# Designing an antibody Fv against a DUF4242 domain-containing protein

The target was a DUF4242 domain-containing protein from Gammaproteobacteria incertae sedis.

Target sequence: MYVAIRHEISDSNAFWEKASSFVIPPDIKLLYSFPNQDGAKGNCLWEAESVAAVKKFVEGNLGQFSINEYYEVNPNNSIGIQ

Starting VH and VL, each numbered sequentially: VH: QVQLVQSGAEVKKPGASVKVSCKASGYLSLFASIHWVRQAPGQGLEYMGWIFLYNGATNYAQKFQGRVTMTRDTSISTVYMEVRRLRSDDTAVYYCATLQQYNFVWGQGTLVTVSS VL: DIVMTQSPSSLSASVGDRVTITCRASQNIDNRLHWYQHEPGKAPKLLIYAATYLEGGVTSRFSGSGSGTDFTLTISTLQPEDFATYYCLQFYETPFTFGGGTKVDIK

Computed backbone of the complex, before any changes:
């Protein structure tokens, strides 16, 4: 399944610094990461078995630097995935 | 695919310093870090630390704090790792690496020899 | 820094033997451990990621187990190409740390 995340990043330097140095576990896969120009916002797309798996990882590593909205993507009505 | 190409082998005397370069070819996001690992002859792998390309922030393993400096020049996609006050036990192959998901992409290694 | 204690530091074995190698972490690292195979003069080769997952293209003779603080790499039937040095690496937090390595030699 696919999980989209919208990041509102309160500490851009800390967020992206931490993101650059951790290793993604094998049960989830980062497909796309779209930071805005100053890195205070980001959108990501993940492939995973559940929203909970992605949320656990992202909140555990980055949640102190951001407010994150998670939702399951409908792949049948999407363009650019599958 | 990103490739990391390191500068050539160096021979130094104790007390000197060495600066090893690591140049990325292909695409590498500025929101990536370059990690450094070394291996002395007959010894294990040692993690040295990392530099974040976007802002130059560094994190050094405790053993190397105070003697190692990492810098970057994003205009030429190059990172530098400098070891000061070299000792004979700093003789090693030094590797740069960057993470692609859970796996490192490694540079080819740079042999630094410290001898009188 | 998280200390990784790897044992044994070396072992001698024959082709066909079952080999086990262990790493102990100084704190809980969940499953955030890789196993590497390393030959001098080459970059480390990833074998097992996240404690238990076999890397693509790696023979199924290799397996990993454990979580928390205690981890094991197993080679079920040692082959001539498996005589190398093996390292664990924790990736729970930076700075990352390697175990001390295990050299597997021909008996």
């Amino acid at each position: 399944m696919y999980v989209a995340i919208r990041h509102e990043i309160s500490d851009s330097n800390a967020f992206w610094e931490k993101a650059s140095s951790f290793v993604i576990p094998p049960d989830i896969k980062l497909l796309y990461s779209f930071p805005n120009q100053d890195g205070a916002k980001g959108n990501c797309l993940w492939e995973a078995e559940s929203v909970a798996a992605v949320k656990k990882f992202v909140e555990g590593n980055l949640g102190q630097f951001s407010i994150n909205e998670y939702y399951e993507v409908n792949p049948n009505n999407s363009i650019g995935i599958q | 695919q990103v490739q990391l190409v390191q500068s050539g082998a160096e021979v130094k005397k104790p007390g000197a310093s060495v600066k090893v370069s690591c140049k990325a070819s292909g695409y590498l996001s500025l929101f990536a870090s370059i990690h450094w690992v070394r291996q002395a002859p007959g010894q294990g792998l040692e993690y040295m630390g990392w530099i974040f390309l976007y802002n130059g922030a560094t994190n050094y393993a405790q053993k190397f704090q105070g003697r190692v400096t990492m810098t970057r020049d994003t205009s030429i996609s190059t990172v530098y790792m400098e070891v000061r006050r070299l000792r004979s036990d700093d003789t090693a192959v030094y590797y740069c690496a960057t993470l692609q998901q859970y796996n490192f992409v490694w540079g080819q290694g740079t042999l630094v020899t410290v001898s009188s | 820094d998280i200390v990784m204690t790897q044992s044994p530091s070396s072992l001698s074995a024959s082709v066909g033997d079952r080999v086990t190698i262990t790493c102990r972490a100084s704190q809980n690292i969940d499953n955030r451990l890789h196993w590497y195979q390393h030959e001098p003069g080459k970059a480390p080769k990833l074998l097992i990621y996240a404690a238990t997952y076999l890397e693509g293209g790696v023979t199924s003779r290799f397996s990993g187990s454990g979580s928390g603080t205690d981890f094991t790499l197993t080679i079920s039937t040692l082959q001539p190409e498996d005589f190398a040095t093996y390292y664990c690496l924790q990736f729970y937090e930076t700075p990352f740390t390697f175990g001390g390595g295990t050299k597997v030699d021909i008996k």

All structures here were computed, and every binding outcome is a prediction drawn from a modeled interface rather than a measurement.

## The contacts at W16, V23 and P26

The first mutant changed F to S at VH position 31, in CDR-H1, and T to L at VL position 94, in CDR-L3. F31 had rested against the target's W16 and P35, and T94 against its S21. The pair was predicted to diminish binding, so the starting design remained the current lead. The complex could not be modeled reliably. Serine probably left W16 and P35 uncovered, though the leucine may have contributed.

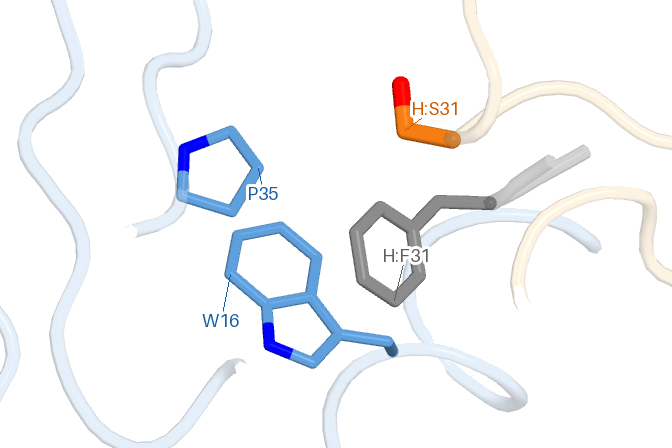
F to S at VH position 31, with the old side chain in gray, the new one in orange and target residues W16 and P35 in blue. Each close-up shows one of several predicted models, with close polar atoms joined by dashes; a bond that most other predictions lack is treated as absent in the text.

Next came L to W at VH position 99, where the CDR-H3 leucine lay against target V23. This was computed to be unfavorable. No dependable structure emerged, but tryptophan may simply have been too bulky for the space beside that valine.

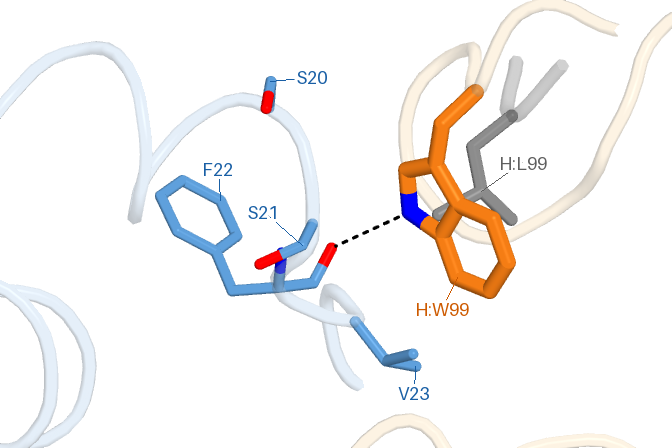
L to W at VH position 99, with target residues S20 through V23.

Another mutant combined L to E at VH position 99 with F to Y at VL position 91. Both original residues touched target V23. Together, the changes were predicted to destabilize the complex, and its geometry was uncertain. Each brought a polar group toward a hydrophobic side chain that could not replace lost hydrogen bonds to water.

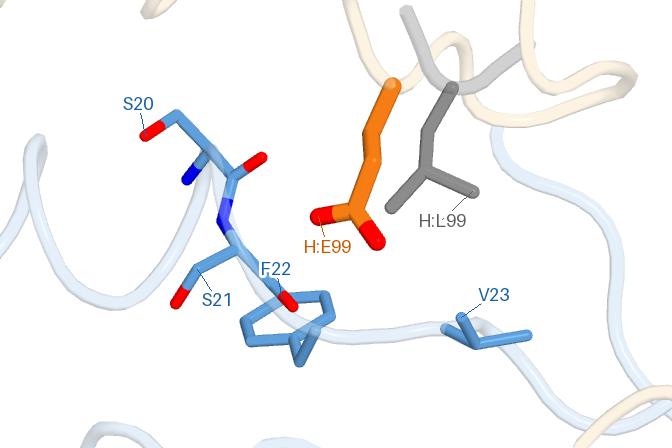
L to E at VH position 99, beside target S20, S21, F22 and V23.

A to S at VH position 57 was paired with Y to H at VL position 53. A57, in CDR-H2, only grazed target E17, while Y53, in CDR-L2, leaned on target P26. This mutant was predicted to boost binding, and both changes entered the current lead. H53 kept a ring against the proline, S57 still only grazed E17, and VH S33 lost its packing against target S20 while keeping a hydrogen bond to it. These contacts did not explain the gain.

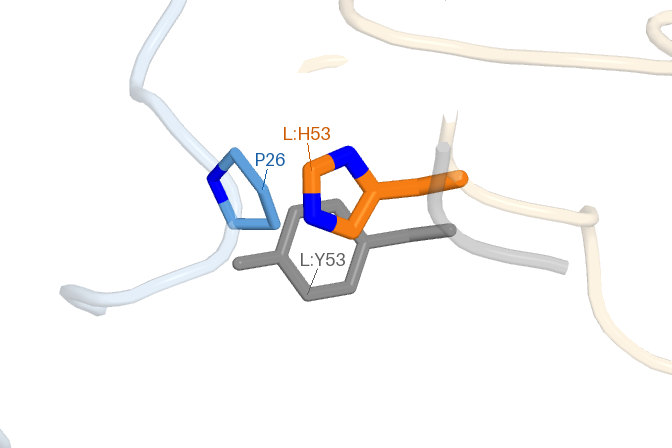
Y to H at VL position 53, next to target P26.

## CDR-H3, CDR-L3 and their neighbors

The following mutant changed L to D at VH position 99 and F to H at VL position 96. In the current lead, L99 met target S21 and V23, and F96 brushed the same residues. Binding was predicted to diminish sharply. The model gave no trustworthy arrangement, but placing a charge and a polar ring by V23 plausibly spoiled its hydrophobic surroundings.

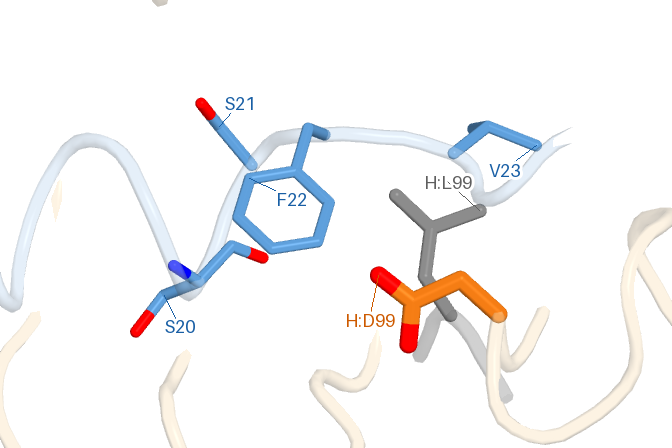
L to D at VH position 99, with target S20 through V23.

Q to R at VH position 101 came with F to M at VL position 91. Q101 touched target L30 and hydrogen-bonded to its backbone, while its own backbone bonded to that of target I24. F91 sat against target V23. The combination was computed to be highly unfavorable and yielded no clear binding geometry. Arginine may have been too long to reproduce the L30 bond, and flexible methionine may have covered V23 less well than a ring.

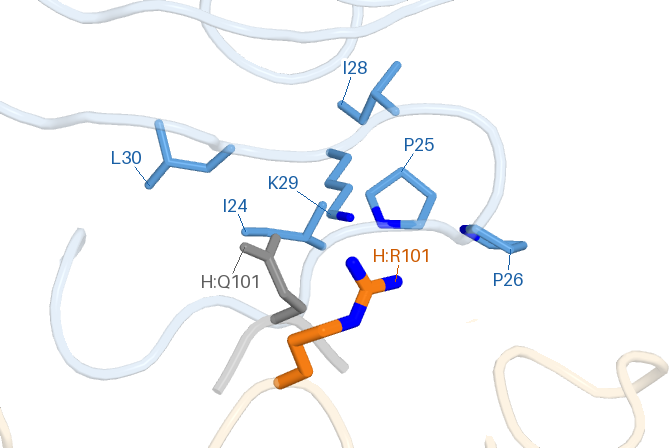
Q to R at VH position 101, among target residues including I24, K29 and L30.

Two VH changes followed, F to T at position 52 and L to Q at position 99. F52 spanned W16, E17 and S20 on the target's helix, and L99 contacted S21 and V23. They were predicted to destabilize the complex severely. Although the structure was unresolved, the likely cost was a loss of nonpolar surface at neighboring sites.

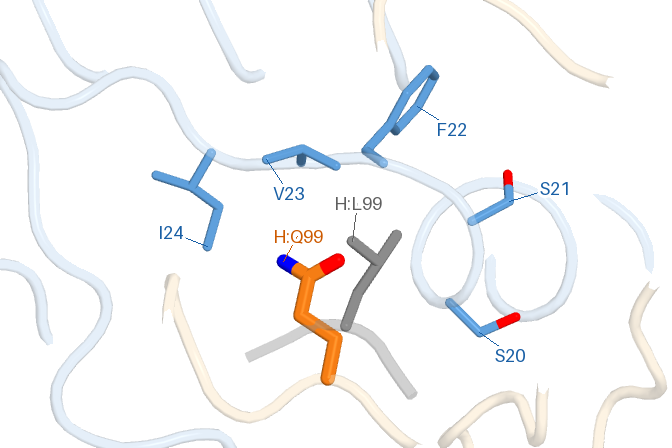
L to Q at VH position 99, alongside target S20 through I24.

F to W at VL position 96 was tested alone, enlarging a ring that only skimmed target S21 and V23. The change was predicted to diminish binding, and the Fv could not be placed with confidence. A light contact need not mean spare room, since this position typically also lies where VL meets VH.

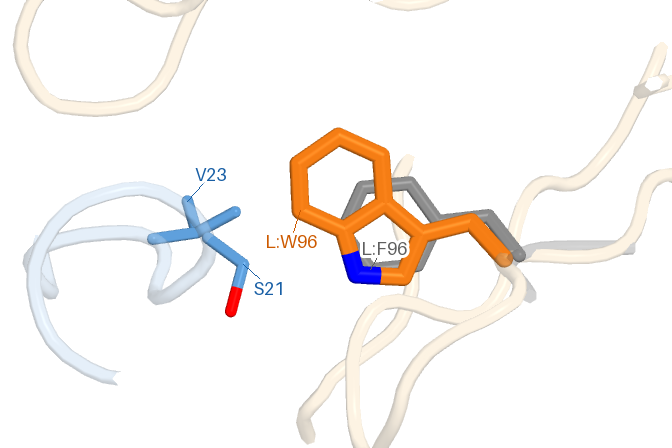
F to W at VL position 96, near target S21 and V23.

A broader mutant changed S to H at position 33 and Q to I at position 101 in VH, plus T to Q at position 94 and F to I at position 96 in VL. S33 hydrogen-bonded to target S20, and Q101 to the backbone at I24 and L30. T94 lightly touched target S21, and F96 both S21 and V23. The set was computed to be very unfavorable, with no reliable structure. Isoleucine has no side-chain hydrogen-bonding group and histidine needs more room than serine, so both polar anchors may have suffered.

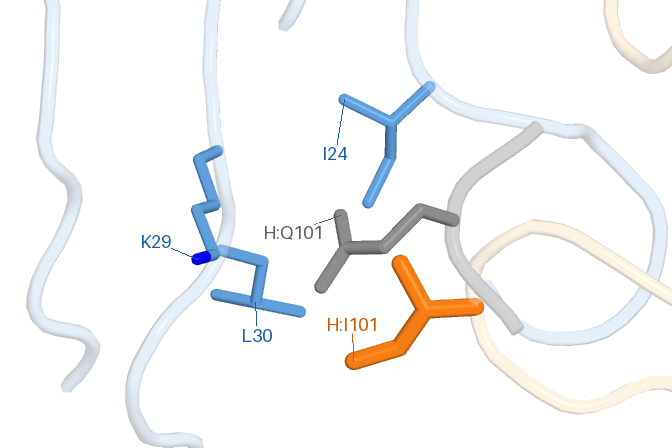
Q to I at VH position 101, with target I24, K29 and L30.

## Along the helix and the P26 loop

The next mutant carried S to P at position 33, F to T at position 52 and N to T at position 55 in VH, with Y to S at VL position 49. S33 bonded to target S20, F52 covered W16, E17 and S20, and N55 just reached N13. Y49, a framework residue, lay against target P26. A large drop in binding was predicted, and the mutant's placement was uncertain. Losing both a hydroxyl and a ring along the helix was a plausible cause, though no change was isolated.

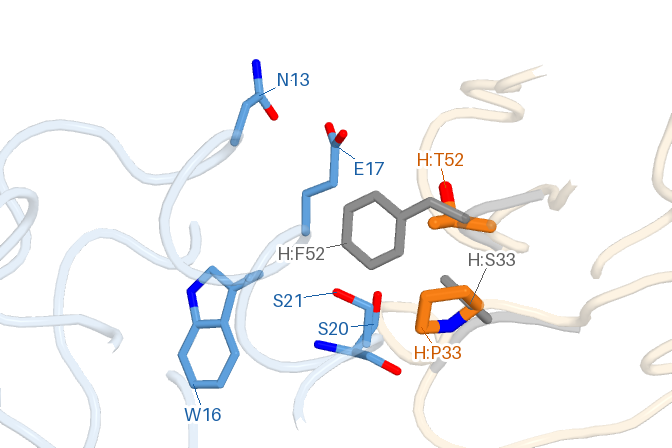
F to T at VH position 52 and S to P at VH position 33, overlaid on the earlier design's pose by target N13, W16, E17, S20 and S21.

Y to W at VL position 49 then put a larger ring in place of the tyrosine touching target P26. By itself, it was predicted to destabilize the complex strongly. No firm model resulted, but crowding against the target's loop seemed likely.

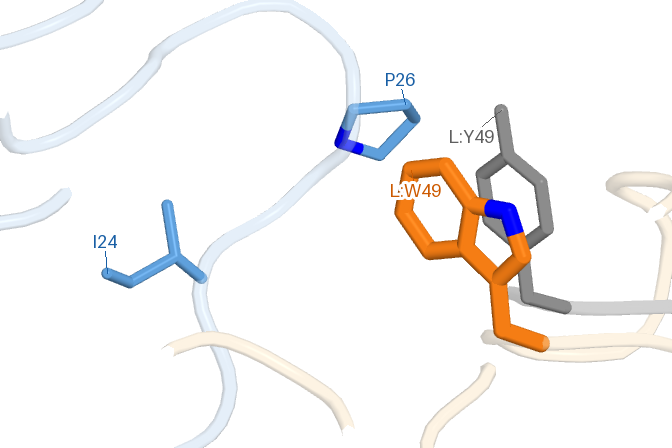
Y to W at VL position 49, near target I24 and P26.

F to H at VL position 96 returned on its own, at the edge of target S21 and V23. It was computed to be unfavorable, and again the geometry was unclear. With tryptophan also disfavored, this site seemed to prefer phenylalanine's size and nonpolar character. The predicted loss was smaller than when VH D99 accompanied it, suggesting that the aspartate had carried its own cost.

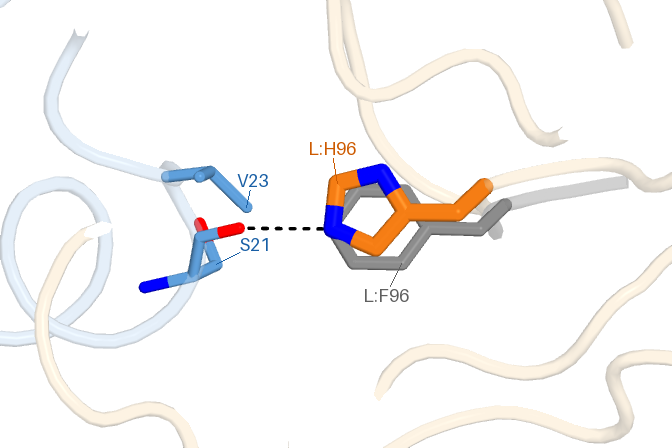
F to H at VL position 96, beside target S21 and V23.

A to S at VH position 32 was combined with Y to N at VL position 49. A32 made only glancing contact with target S20, whereas Y49 rested on P26. The pair was predicted to stabilize the complex and became part of the current lead. S32 stayed peripheral and N49 still met P26. Elsewhere, VH S33 regained its packing against S20, and VH Q101 settled against target I24. A smaller residue at 49 may have let the loop sit closer, though S32 could share the credit.

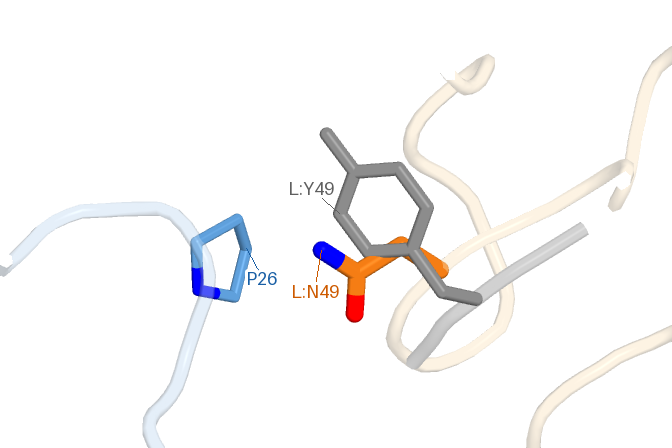
Y to N at VL position 49, next to target P26.

F to Y at VH position 31 added a hydroxyl to the ring lying against target W16 and P35. This single change was predicted to boost binding, so it joined the current lead. Y31 touched the same residues, and the contacts gave no clear reason for the gain. Unlike the earlier serine, it preserved the aromatic face, and its hydroxyl may have suited a partly exposed edge.

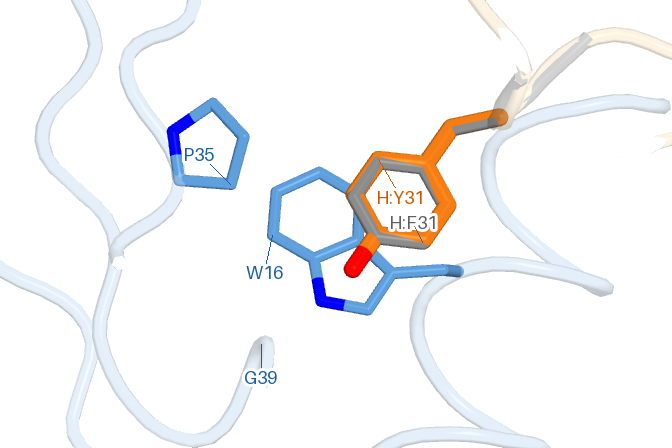
F to Y at VH position 31, with target W16, P35 and G39.

Another mutant changed Y to H at position 102 and N to D at position 103 in VH, along with N to G at position 49 and T to D at position 94 in VL. Y102 grazed target V23 and I24, and N103 had no consistent target contact. N49 by now only brushed P26, as T94 did S21. The combination was computed to be favorable, and all its changes were kept. H102 now lay against P26, and VL F96 closed on V23, although VH Q101 lost its packing against I24. G49 and D94 stayed marginal, and D103 still had no steady partner. Removing the side chain at 49 may have made room for H102, but their effects were not separated.

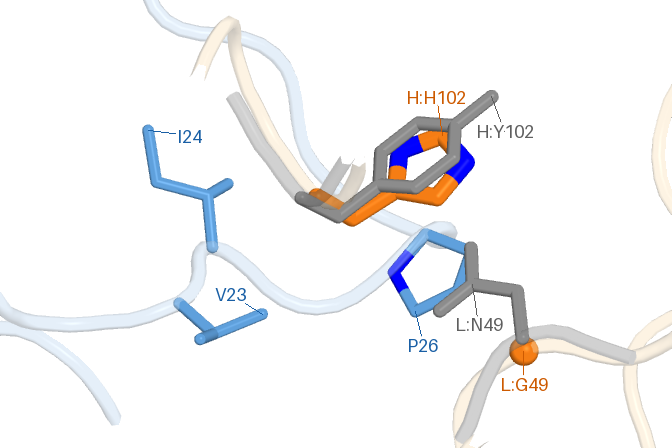
Y to H at VH position 102 and N to G at VL position 49, with target V23, I24 and P26.

## The interface as a whole

That last mutant was the best design overall, with a confidently modeled interface and predicted binding far better than the start. It carried Y31, S32, S57, H102 and D103 in VH, and G49, H53 and D94 in VL. In its model, VH S57 hydrogen-bonded to target E17, and VH Q101 touched target K29.

Final sequences: VH: QVQLVQSGAEVKKPGASVKVSCKASGYLSLYSSIHWVRQAPGQGLEYMGWIFLYNGSTNYAQKFQGRVTMTRDTSISTVYMEVRRLRSDDTAVYYCATLQQHDFVWGQGTLVTVSS VL: DIVMTQSPSSLSASVGDRVTITCRASQNIDNRLHWYQHEPGKAPKLLIGAATHLEGGVTSRFSGSGSGTDFTLTISTLQPEDFATYYCLQFYEDPFTFGGGTKVDIK

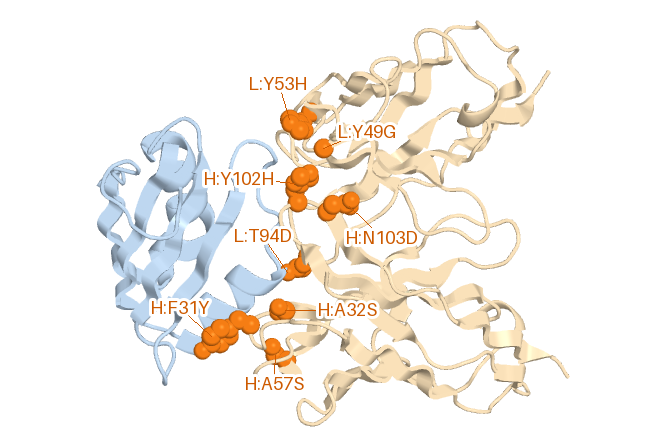
The final complex, with the target in pale blue, the binder in pale orange and side chains that differ from the start as orange spheres.

Along the target's helix, the predictions favored aromatic cover: VH Y31 over W16 and nearby P35, VH F52 across W16, E17 and S20, and the never-varied VH W50 against E17 and S21. Small hydroxyl side chains at VH 33 and 57 supplied hydrogen bonds to S20 and E17.

Around target V23, they favored the nonpolar VH L99, VL F91 and VL F96. Every mutant that altered one of these was predicted to diminish binding, so extra bulk, polarity and charge looked best avoided there. The same held for mutants that replaced VH Q101, which gripped the target's backbone at I24 and L30, although it was never changed alone.

At target P26, the predictions favored compact rings at VH 102 and VL 53, next to VL A50 and a small residue at VL 49, with each substitution supported only in combination. Tryptophan at VL 49 was the clearest single change to avoid.